Mutations of a nanobody directed at a DjlA N-terminal domain protein

An aspartate in an acidic loop was the most distinctive residue of the site, set beside a helical surface of mixed polar and nonpolar character. The target was a co-chaperone DjlA N-terminal domain-containing protein from Bacteroidales, and the binder was a nanobody. All structures and binding outcomes below were computed, and none was measured.

Target sequence: MAERSKIDMALSMQFTDTQKGAIVSLIIEMANVDNEVSLHELRESNLINAELAITDEIFTMGRALDVGFAVEIMRHMSDKQKLYVAQLLTRMIDADSKVDDNEISFLNWVCRQTGADILLEREP

Starting nanobody: DVQLQASGGGSVQAGGSLRLSCVASQNVARFLVLGWYRQVPGSQRERVALIVLGRLKYAGSVEGRFTISRDNAKNSIYLQMNNLKPEDSAVYYCRAVRGDDYWGQGTQVTVSS

In silico complex, binder last:
Amino acid sequence: MAERSKIDMALSMQFTDTQKGAIVSLIIEMANVDNEVSLHELRESNLINAELAITDEIFTMGRALDVGFAVEIMRHMSDKQKLYVAQLLTRMIDADSKVDDNEISFLNWVCRQTGADILLEREP
Amino acid sequence: DVQLQASGGGSVQAGGSLRLSCVASQNVARFLVLGWYRQVPGSQRERVALIVLGRLKYAGSVEGRFTISRDNAKNSIYLQMNNLKPEDSAVYYCRAVRGDDYWGQGTQVTVSS
């Protein structure tokens, strides 16, 4: 049930190249927030890149894109797109953080800036 | 303006179990992050178990031994702690995050050899 719902959402989800670049920017920022990139983060980043069919060109654009612009691009996504991106960021989180809760702070900031946090009020 | 009240701490022998509870003044389904943290005096507060957008995350030191859960009807989150070890001794704090960051008052867990 949950796995089929995830696949259905991914199959119906459309992102422009610019939106994919924004996602790459957010994923890279999340991975670097603690100044260490864990094996978990590397694995999840590779999976996400494959799921979104991230080309080398899109990755290069996203890596160079300021995170503030990436958040602005995400802010204009549909509600379904916003929730999908928030879940991608959640996959990056590892409970074995070795420093402060920078990953949680970043996720909270992104969700607040984009309005994704408001979507949680619509029921789980 | 969310209030969190933690309870369920106590003293137990190594190998024992405890269940921590945290009651929120609002529906726990509304939070981006729910979790349990712990702190030993003189150390930084550390993550133990989280629920982030419905996904469960555990520190490696507790995985397989601790289980976080929530009960939306009771506005509560729980931490079931099994096979406790002396190094699990700490003050445990519940946390809820949605824009603002809310913490419970803490509940002491003491595990004796």

Residues were numbered sequentially along each chain, without an antibody numbering scheme. In the starting model that aspartate, Asp101, formed salt bridges with the binder's Arg47 and Arg95 and a hydrogen bond with its Tyr37. The binder's CDR2 loop lay along target Ala86 to Ile93, while CDR1 and CDR3 reached the target's Ile104 to Cys111 helix and Glu121. Each round mutated the best nanobody so far, called the reference, and was compared with it.

1. With leucine 32 to tyrosine in CDR1 and alanine 59 to histidine in CDR2, the binder ended up binding worse in the prediction. Leu32 had rested against target Leu107, Asn108, Cys111 and Leu120. The tyrosine gained a hydrogen bond to target Asp117 but left Leu107, while His59 leaned on target Asp96. The binder's Arg55 and Lys57 also stopped packing against target Thr90. The new polar contact may not have repaid the lost packing, and the starting design remained the reference.

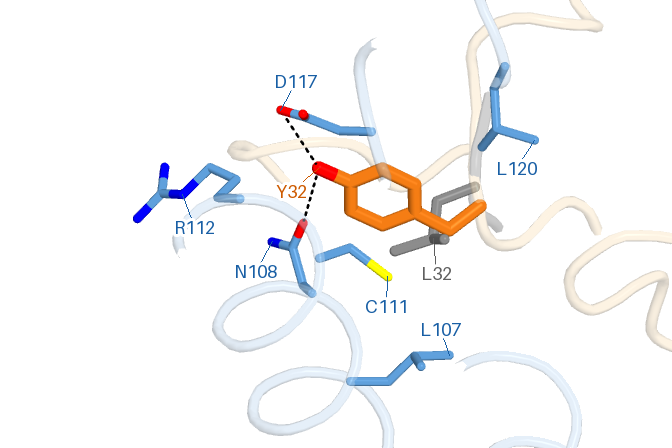
Leucine 32 to tyrosine near target Leu107, Cys111, Asp117 and Leu120, with the old side chain gray, the new one orange and target residues blue. Throughout, dashed lines are the polar contacts of just the one model drawn; the text counts only contacts that most of the models share.

2. This round combined leucine 50 to methionine in CDR2 with arginine 95 to isoleucine in CDR3. Predicted affinity worsened. Met50 lay more firmly against target Ile104 than the leucine had, but Ile95 gave up the salt bridge to target Asp101 and found no lasting partner. That uncompensated loss was a plausible cause, and neither mutation was kept.

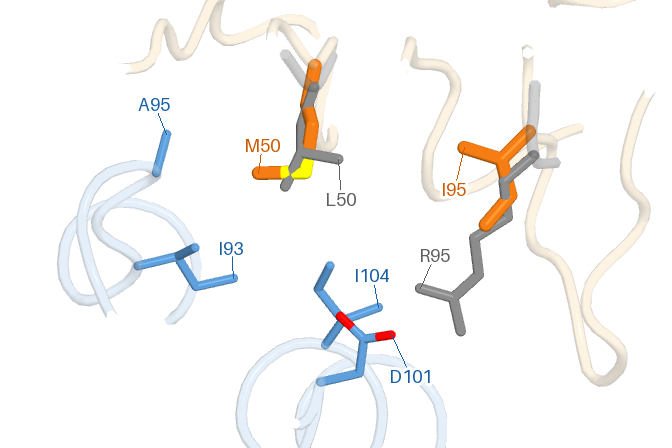
Leucine 50 to methionine and arginine 95 to isoleucine, beside target Asp101 and Ile104.

3. For the variant with arginine 95 to tyrosine and glycine 99 to histidine, both in CDR3, the predicted strength of binding grew. Tyr95 only grazed target Asp101 and Ile104, so the salt bridge was again lost. His99, however, retained glycine's backbone hydrogen bond to target Asn108, added one to Arg112, lay against Arg112 and Asp117, and hydrogen-bonded to Asp117 and Glu121. These gains probably outweighed the missing bridge. The variant became the reference.

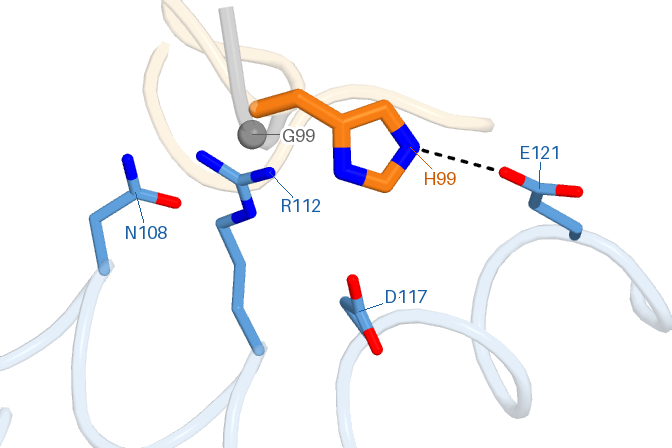
Glycine 99 to histidine, with target Asn108, Arg112, Asp117 and Glu121.

4. As for arginine 55 to glutamine in CDR2, with tyrosine 95 to lysine and valine 97 to isoleucine in CDR3, the binder was predicted to bind better. Arg55 had sat close to the like-charged target Arg91. Glutamine removed that pairing, stayed against Thr90 and hydrogen-bonded to the side chain and backbone of target Gln87. Lys95 restored the salt bridge to target Asp101, whereas Ile97 touched target Asn108 more lightly than valine had. Better charge matching was a likely explanation, and all three mutations were carried forward.

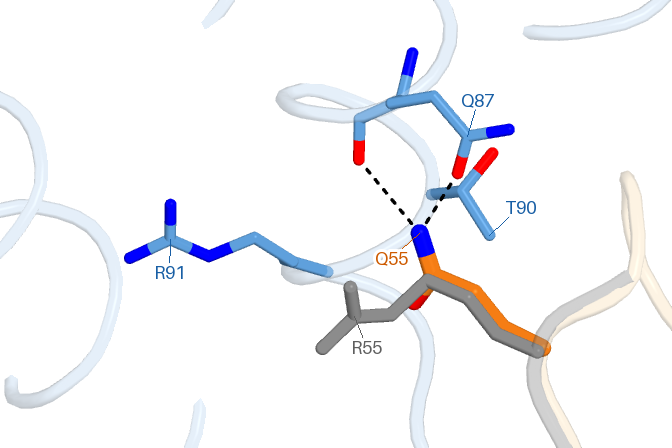
Arginine 55 to glutamine, with target Gln87, Thr90 and Arg91.

5. Alanine 29 to tyrosine in CDR1 was entered with leucine 50 to proline and tyrosine 58 to leucine in CDR2. Computed affinity worsened sharply, and the variant was discarded. No reliable complex emerged, although all three original residues had only brushed the target. Proline lacks a backbone amide hydrogen and may have disturbed the strand leading into CDR2.

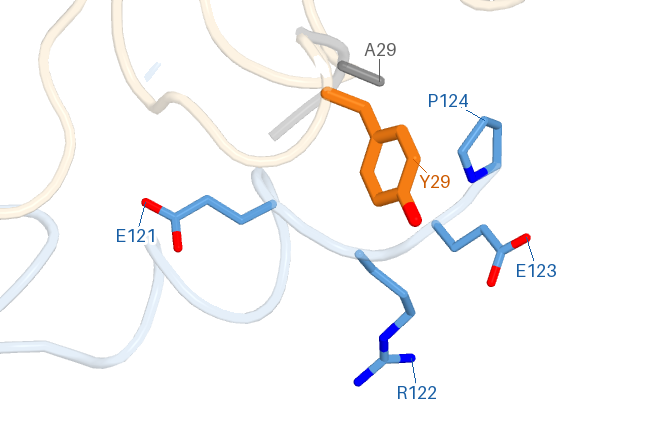
Alanine 29 to tyrosine, with target Glu121, Arg122, Glu123 and Pro124.

6. For leucine 32 to proline, leucine 50 to proline and, in CDR2, leucine 53 to phenylalanine, the modelled strength of binding shrank greatly. The binder could not be placed with confidence. Leu32 and Leu53 had both met target Leu120, so this nonpolar cluster was altered from two sides while the prolines restricted the backbone. No single cause could be isolated, and the reference stood.

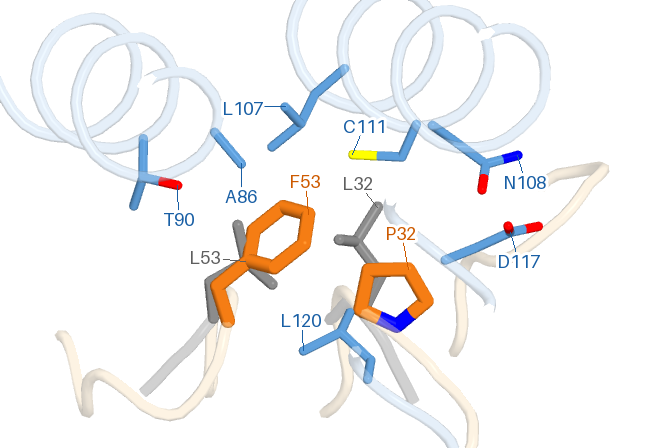
Leucine 53 to phenylalanine and leucine 32 to proline, with target Ala86, Leu107, Cys111 and Leu120.

7. With leucine 50 to phenylalanine and isoleucine 97 to leucine, the binder was expected to bind about as well as before. Phe50 reached target Ala95 and Ile104, and Leu97 settled against target Asn108, where the earlier side chains had made only glancing contact. The nonpolar replacements appeared to be tolerated, but their extra packing brought no evident benefit and they were not adopted.

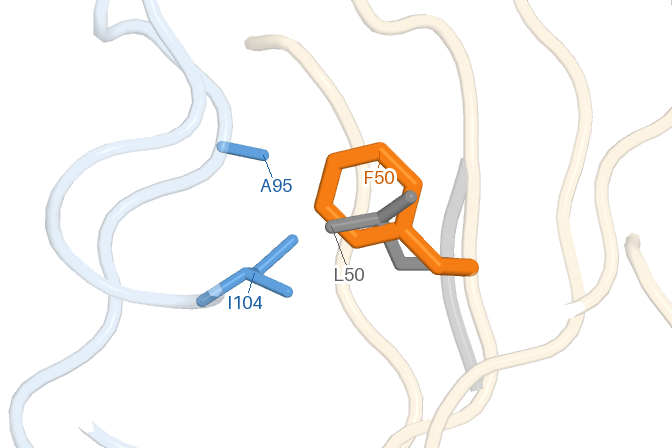
Leucine 50 to phenylalanine, with target Ala95 and Ile104.

8. Leucine 50 to arginine was paired with leucine 53 to phenylalanine. Predicted affinity worsened. Arg50 merely skimmed the nonpolar target residues Ile93 and Ile104 and found no acidic partner. Phe53 spread beyond leucine's footprint to target Leu83, Thr90 and Cys111. Meanwhile the binder's Tyr37 let go of target Asp101, and its Arg47 traded a hydrogen bond to the backbone of target Asp94 for one to Ser97. A loosened hold on the acidic loop may have been responsible. The pair was dropped.

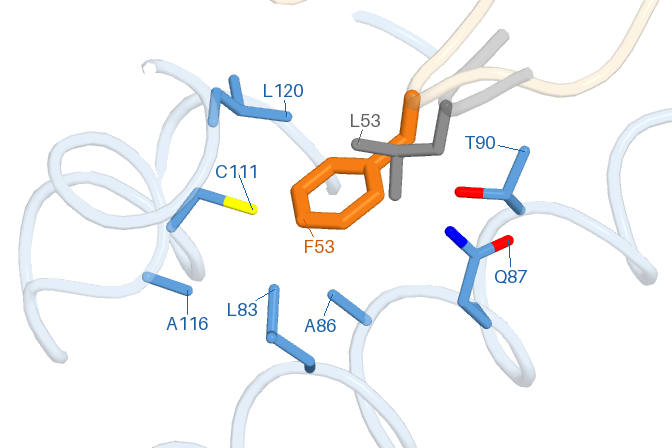
Leucine 53 to phenylalanine, with target Leu83, Ala86, Thr90, Cys111 and Leu120.

9. For the variant with alanine 29 to tyrosine, tyrosine 58 to asparagine and alanine 59 to valine, the computed strength of binding shrank. Tyr29 extended over target Glu121, Arg122 and Glu123, while Asn58 and Val59 stayed in marginal contact near target Ala95. The binder's Tyr37 no longer packed against target Asp101, and its Gln55 lost the hydrogen bond to the backbone of target Gln87. Contact gained at the rim seemed not to offset these losses, and the reference was retained.

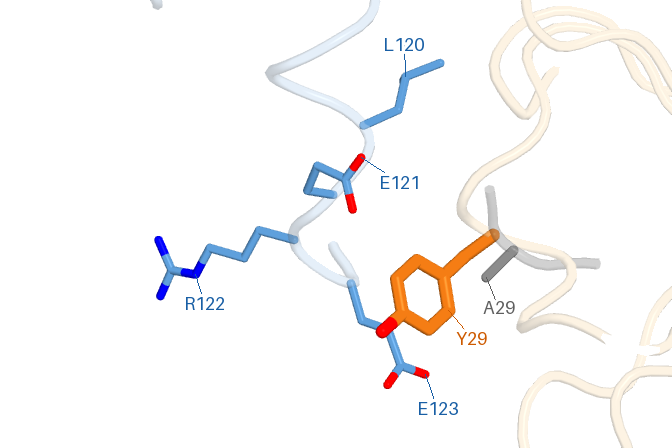
Alanine 29 to tyrosine, with target Leu120, Glu121, Arg122 and Glu123.

10. As for phenylalanine 31 to threonine and valine 33 to isoleucine in CDR1, with leucine 50 to tyrosine, the binder ended up binding far worse in the model. No dependable pose was found, and nothing was kept. The original residues had lightly touched target Leu120 or Ile104, which did not explain so large a change. Since phenylalanine had been tolerated at position 50, ring size alone was an unlikely cause.

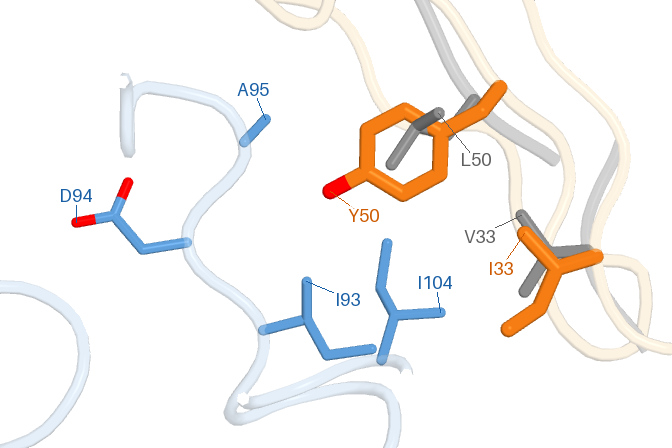
Leucine 50 to tyrosine and valine 33 to isoleucine, with target Ile93, Ala95 and Ile104.

11. This round introduced leucine 53 to glutamate, tyrosine 58 to arginine and alanine 59 to leucine, all in CDR2. Expected affinity worsened greatly, and the position of the binder became uncertain. Leu53 had sat against target Ala86 and Leu120, where a carboxylate would probably be costly to bury. The other two mutations could also have contributed, and all were set aside.

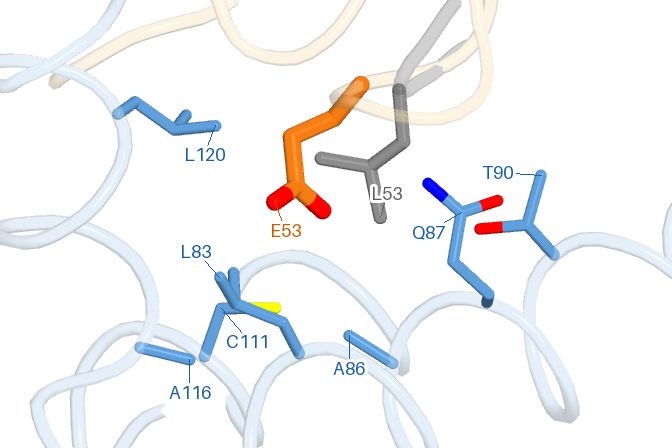
Leucine 53 to glutamate, overlaid on the reference pose, with target Leu83, Ala86, Cys111 and Leu120.

12. For alanine 29 to lysine with leucine 32 to tyrosine, the predicted strength of binding shrank steeply. Lys29 hydrogen-bonded to the backbone of target Glu123, and Tyr32 again exchanged target Leu107 for a hydrogen bond to Asp117. The binder's Arg98 lost its bond to the backbone of target Asp117, and the binder's own Asp101 came near the target's Asp101, a like-charge pairing. Together with round 1, this suggested that tyrosine fitted position 32 poorly. The reference was unchanged.

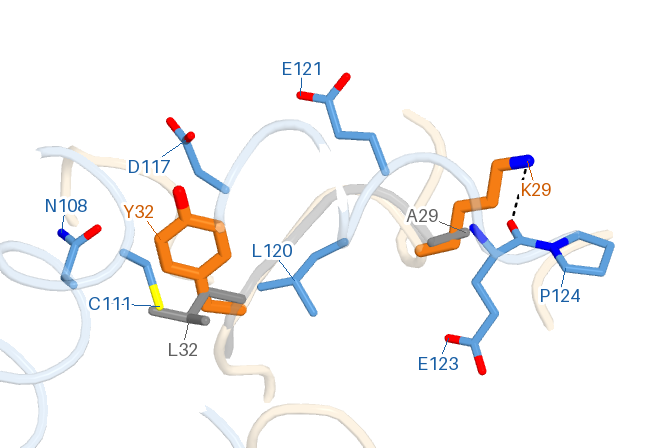
Leucine 32 to tyrosine and alanine 29 to lysine, with target Cys111, Asp117, Leu120 and Glu123.

13. With arginine 30 to alanine in CDR1, tyrosine 58 to methionine and arginine 98 to tyrosine in CDR3, the binder was predicted to bind better. Arg30 had by then only grazed target Leu120 and Glu121, and the alanine sat directly against Glu121. Met58 remained peripheral. Tyr98 held no stable contact, giving up arginine's salt bridge to target Glu121 and its bond to the backbone of target Asp117, while the binder's His99 regained a backbone hydrogen bond to target Arg112. The contacts did not readily explain the improvement. This variant became the reference.

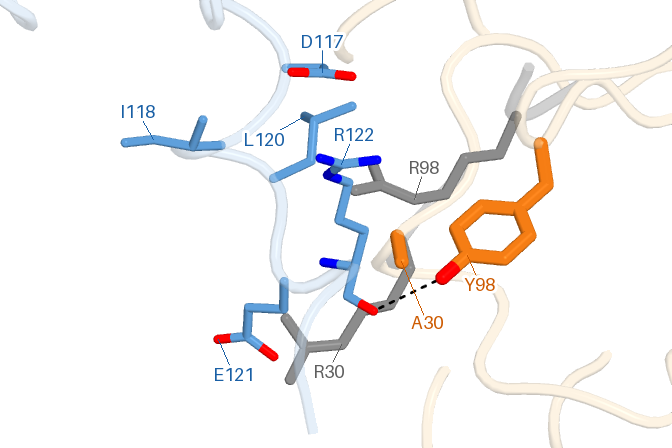
Arginine 98 to tyrosine and arginine 30 to alanine, with target Asp117, Leu120 and Glu121.

14. Alanine 30 to aspartate was combined with valine 33 to glutamine and, in CDR2, valine 52 to asparagine. Modelled affinity worsened severely, with no trustworthy pose, and the mutations were not retained. Asp30 would have placed a negative charge beside target Glu121. The two amides replaced nonpolar side chains facing target Ile104 and Thr90, and any of these changes might have been unfavorable.

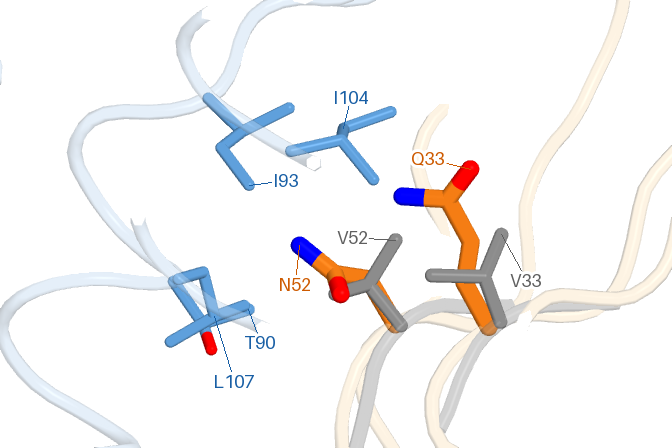
Valine 52 to asparagine and valine 33 to glutamine, overlaid on the reference pose, with target Thr90, Ile93 and Ile104.

15. For the variant with asparagine 27 to tyrosine in CDR1, leucine 32 to valine and leucine 53 to phenylalanine, the expected strength of binding shrank. Position 27 stayed off the target. The shorter Val32 kept target Leu107 but no longer reached Asn108 or Leu120. Phe53 again covered more surface, including target Leu83, Cys111 and Ala116, yet apparently did not make up for this. The reference remained in place.

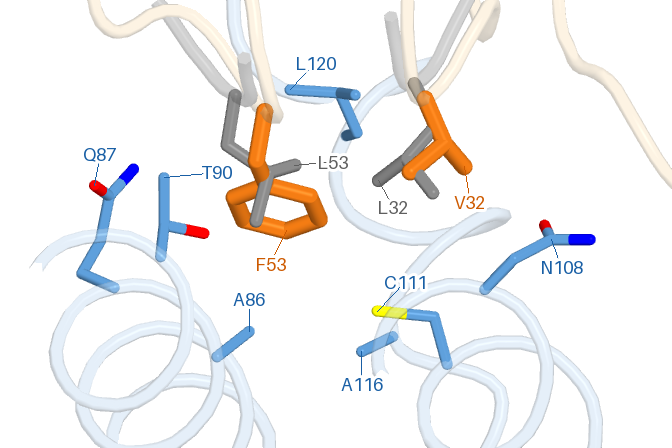
Leucine 53 to phenylalanine and leucine 32 to valine, with target Ala86, Asn108, Cys111 and Leu120.

16. As for lysine 57 to phenylalanine in CDR2 with tyrosine 98 to tryptophan, the binder ended up binding far worse in the prediction. Lys57 had hydrogen-bonded to the backbone of target Thr90 and Ile93. Phenylalanine still lay against both and reached Ala95, but its ring could not supply those bonds. Trp98 gained contact with target Glu121, and the binder's Arg47 moved off target Ala95. The lost hydrogen bonds were the likeliest cause, and neither mutation was kept.

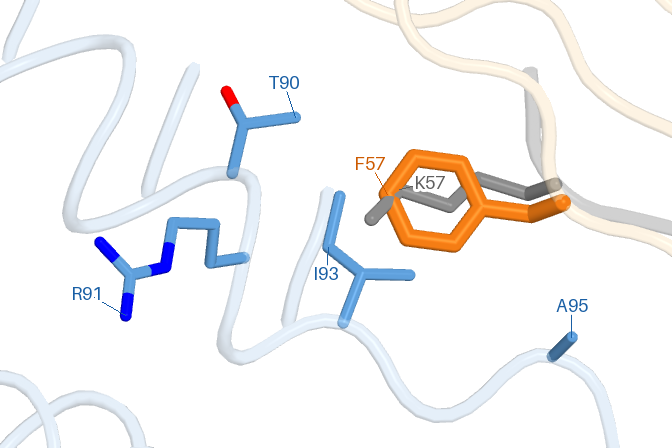
Lysine 57 to phenylalanine, with target Thr90, Arg91, Ile93 and Ala95.

17. This round brought together alanine 30 to tryptophan, leucine 32 to histidine and leucine 53 to threonine. Computed affinity worsened markedly, and no convincing complex was obtained. Both leucines adjoining target Leu120 had become more polar, and a bulky ring had replaced the methyl group beside target Glu121. Loss of the nonpolar cluster was a reasonable inference, and the variant was rejected.

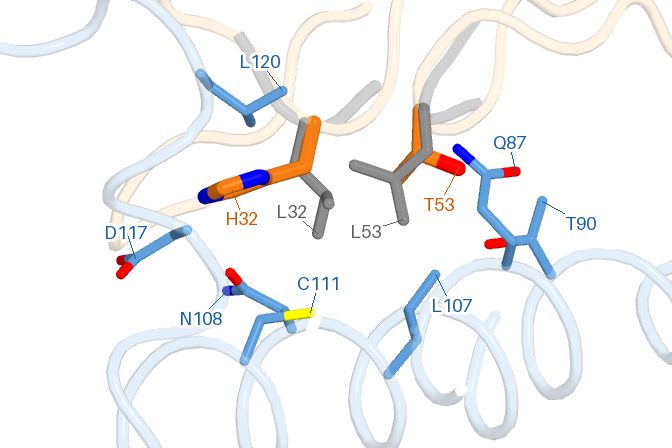
Leucine 32 to histidine and leucine 53 to threonine, overlaid on the reference pose, with target Thr90, Leu107 and Leu120.

18. For leucine 50 to proline, valine 52 to proline and isoleucine 97 to valine, the predicted strength of binding shrank drastically. The pose was unresolved, as in every variant carrying Pro50, and the reference stood. Valine had occupied position 97 in the starting design, so suspicion fell on the prolines, which may have distorted CDR2 where Val52 had met target Thr90.

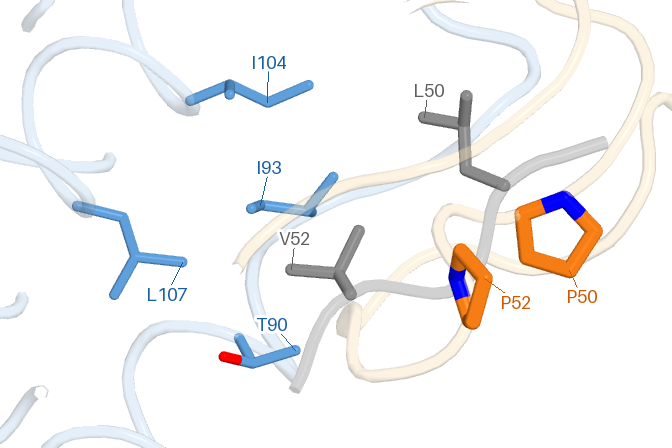
Valine 52 to proline and leucine 50 to proline, overlaid on the reference pose, with target Thr90, Ile93 and Ile104.

The best design overall came from round 13 and carried Gln55, Lys95, Ile97 and His99 from earlier rounds, together with Ala30, Met58 and Tyr98. It was predicted to bind far better than the starting nanobody, with a confidently modelled interface.

Final nanobody: DVQLQASGGGSVQAGGSLRLSCVASQNVAAFLVLGWYRQVPGSQRERVALIVLGQLKMAGSVEGRFTISRDNAKNSIYLQMNNLKPEDSAVYYCKAIYHDDYWGQGTQVTVSS

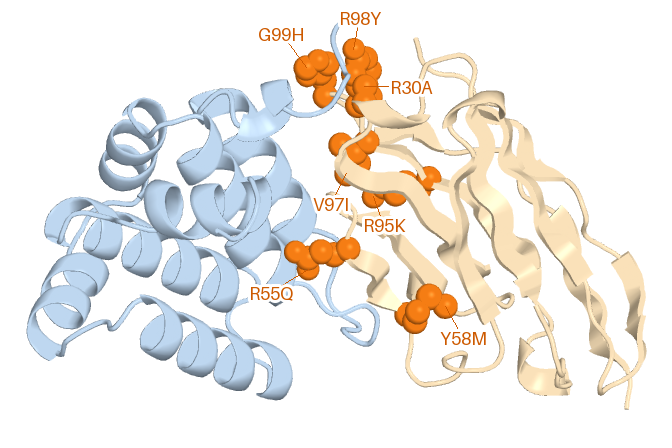
The final complex, with the target pale blue, the binder pale orange and the side chains that differ from the start as orange spheres.

Because mutations always came in groups, the preferences of this target were inferred from combinations. At the acidic loop, the predictions favored keeping the binder's Tyr37 and Arg47 against target Asp101, with Arg47 also bridging to Glu103. Lysine at binder position 95 suited the same aspartate, although its salt bridge was not indispensable. Along target Gln87 to Ile93, they favored a neutral hydrogen-bonding glutamine at binder position 55, a lysine at 57 able to bond to the target backbone, and valine at 52. Leucine was preferred at binder positions 32 and 53, around target Ala86, Leu107 and Leu120. In CDR3, an aliphatic residue at 97 and histidine at 99 suited target Asn108 and Arg112. Near target Glu121, alanine at binder position 30 sufficed and no salt bridge was required.

The predictions disfavored prolines in CDR2, a ring in place of Lys57, and larger, smaller or more polar replacements for Leu32 and Leu53. They also argued against like charges facing each other, and against added surface contact that came at the expense of existing hydrogen bonds.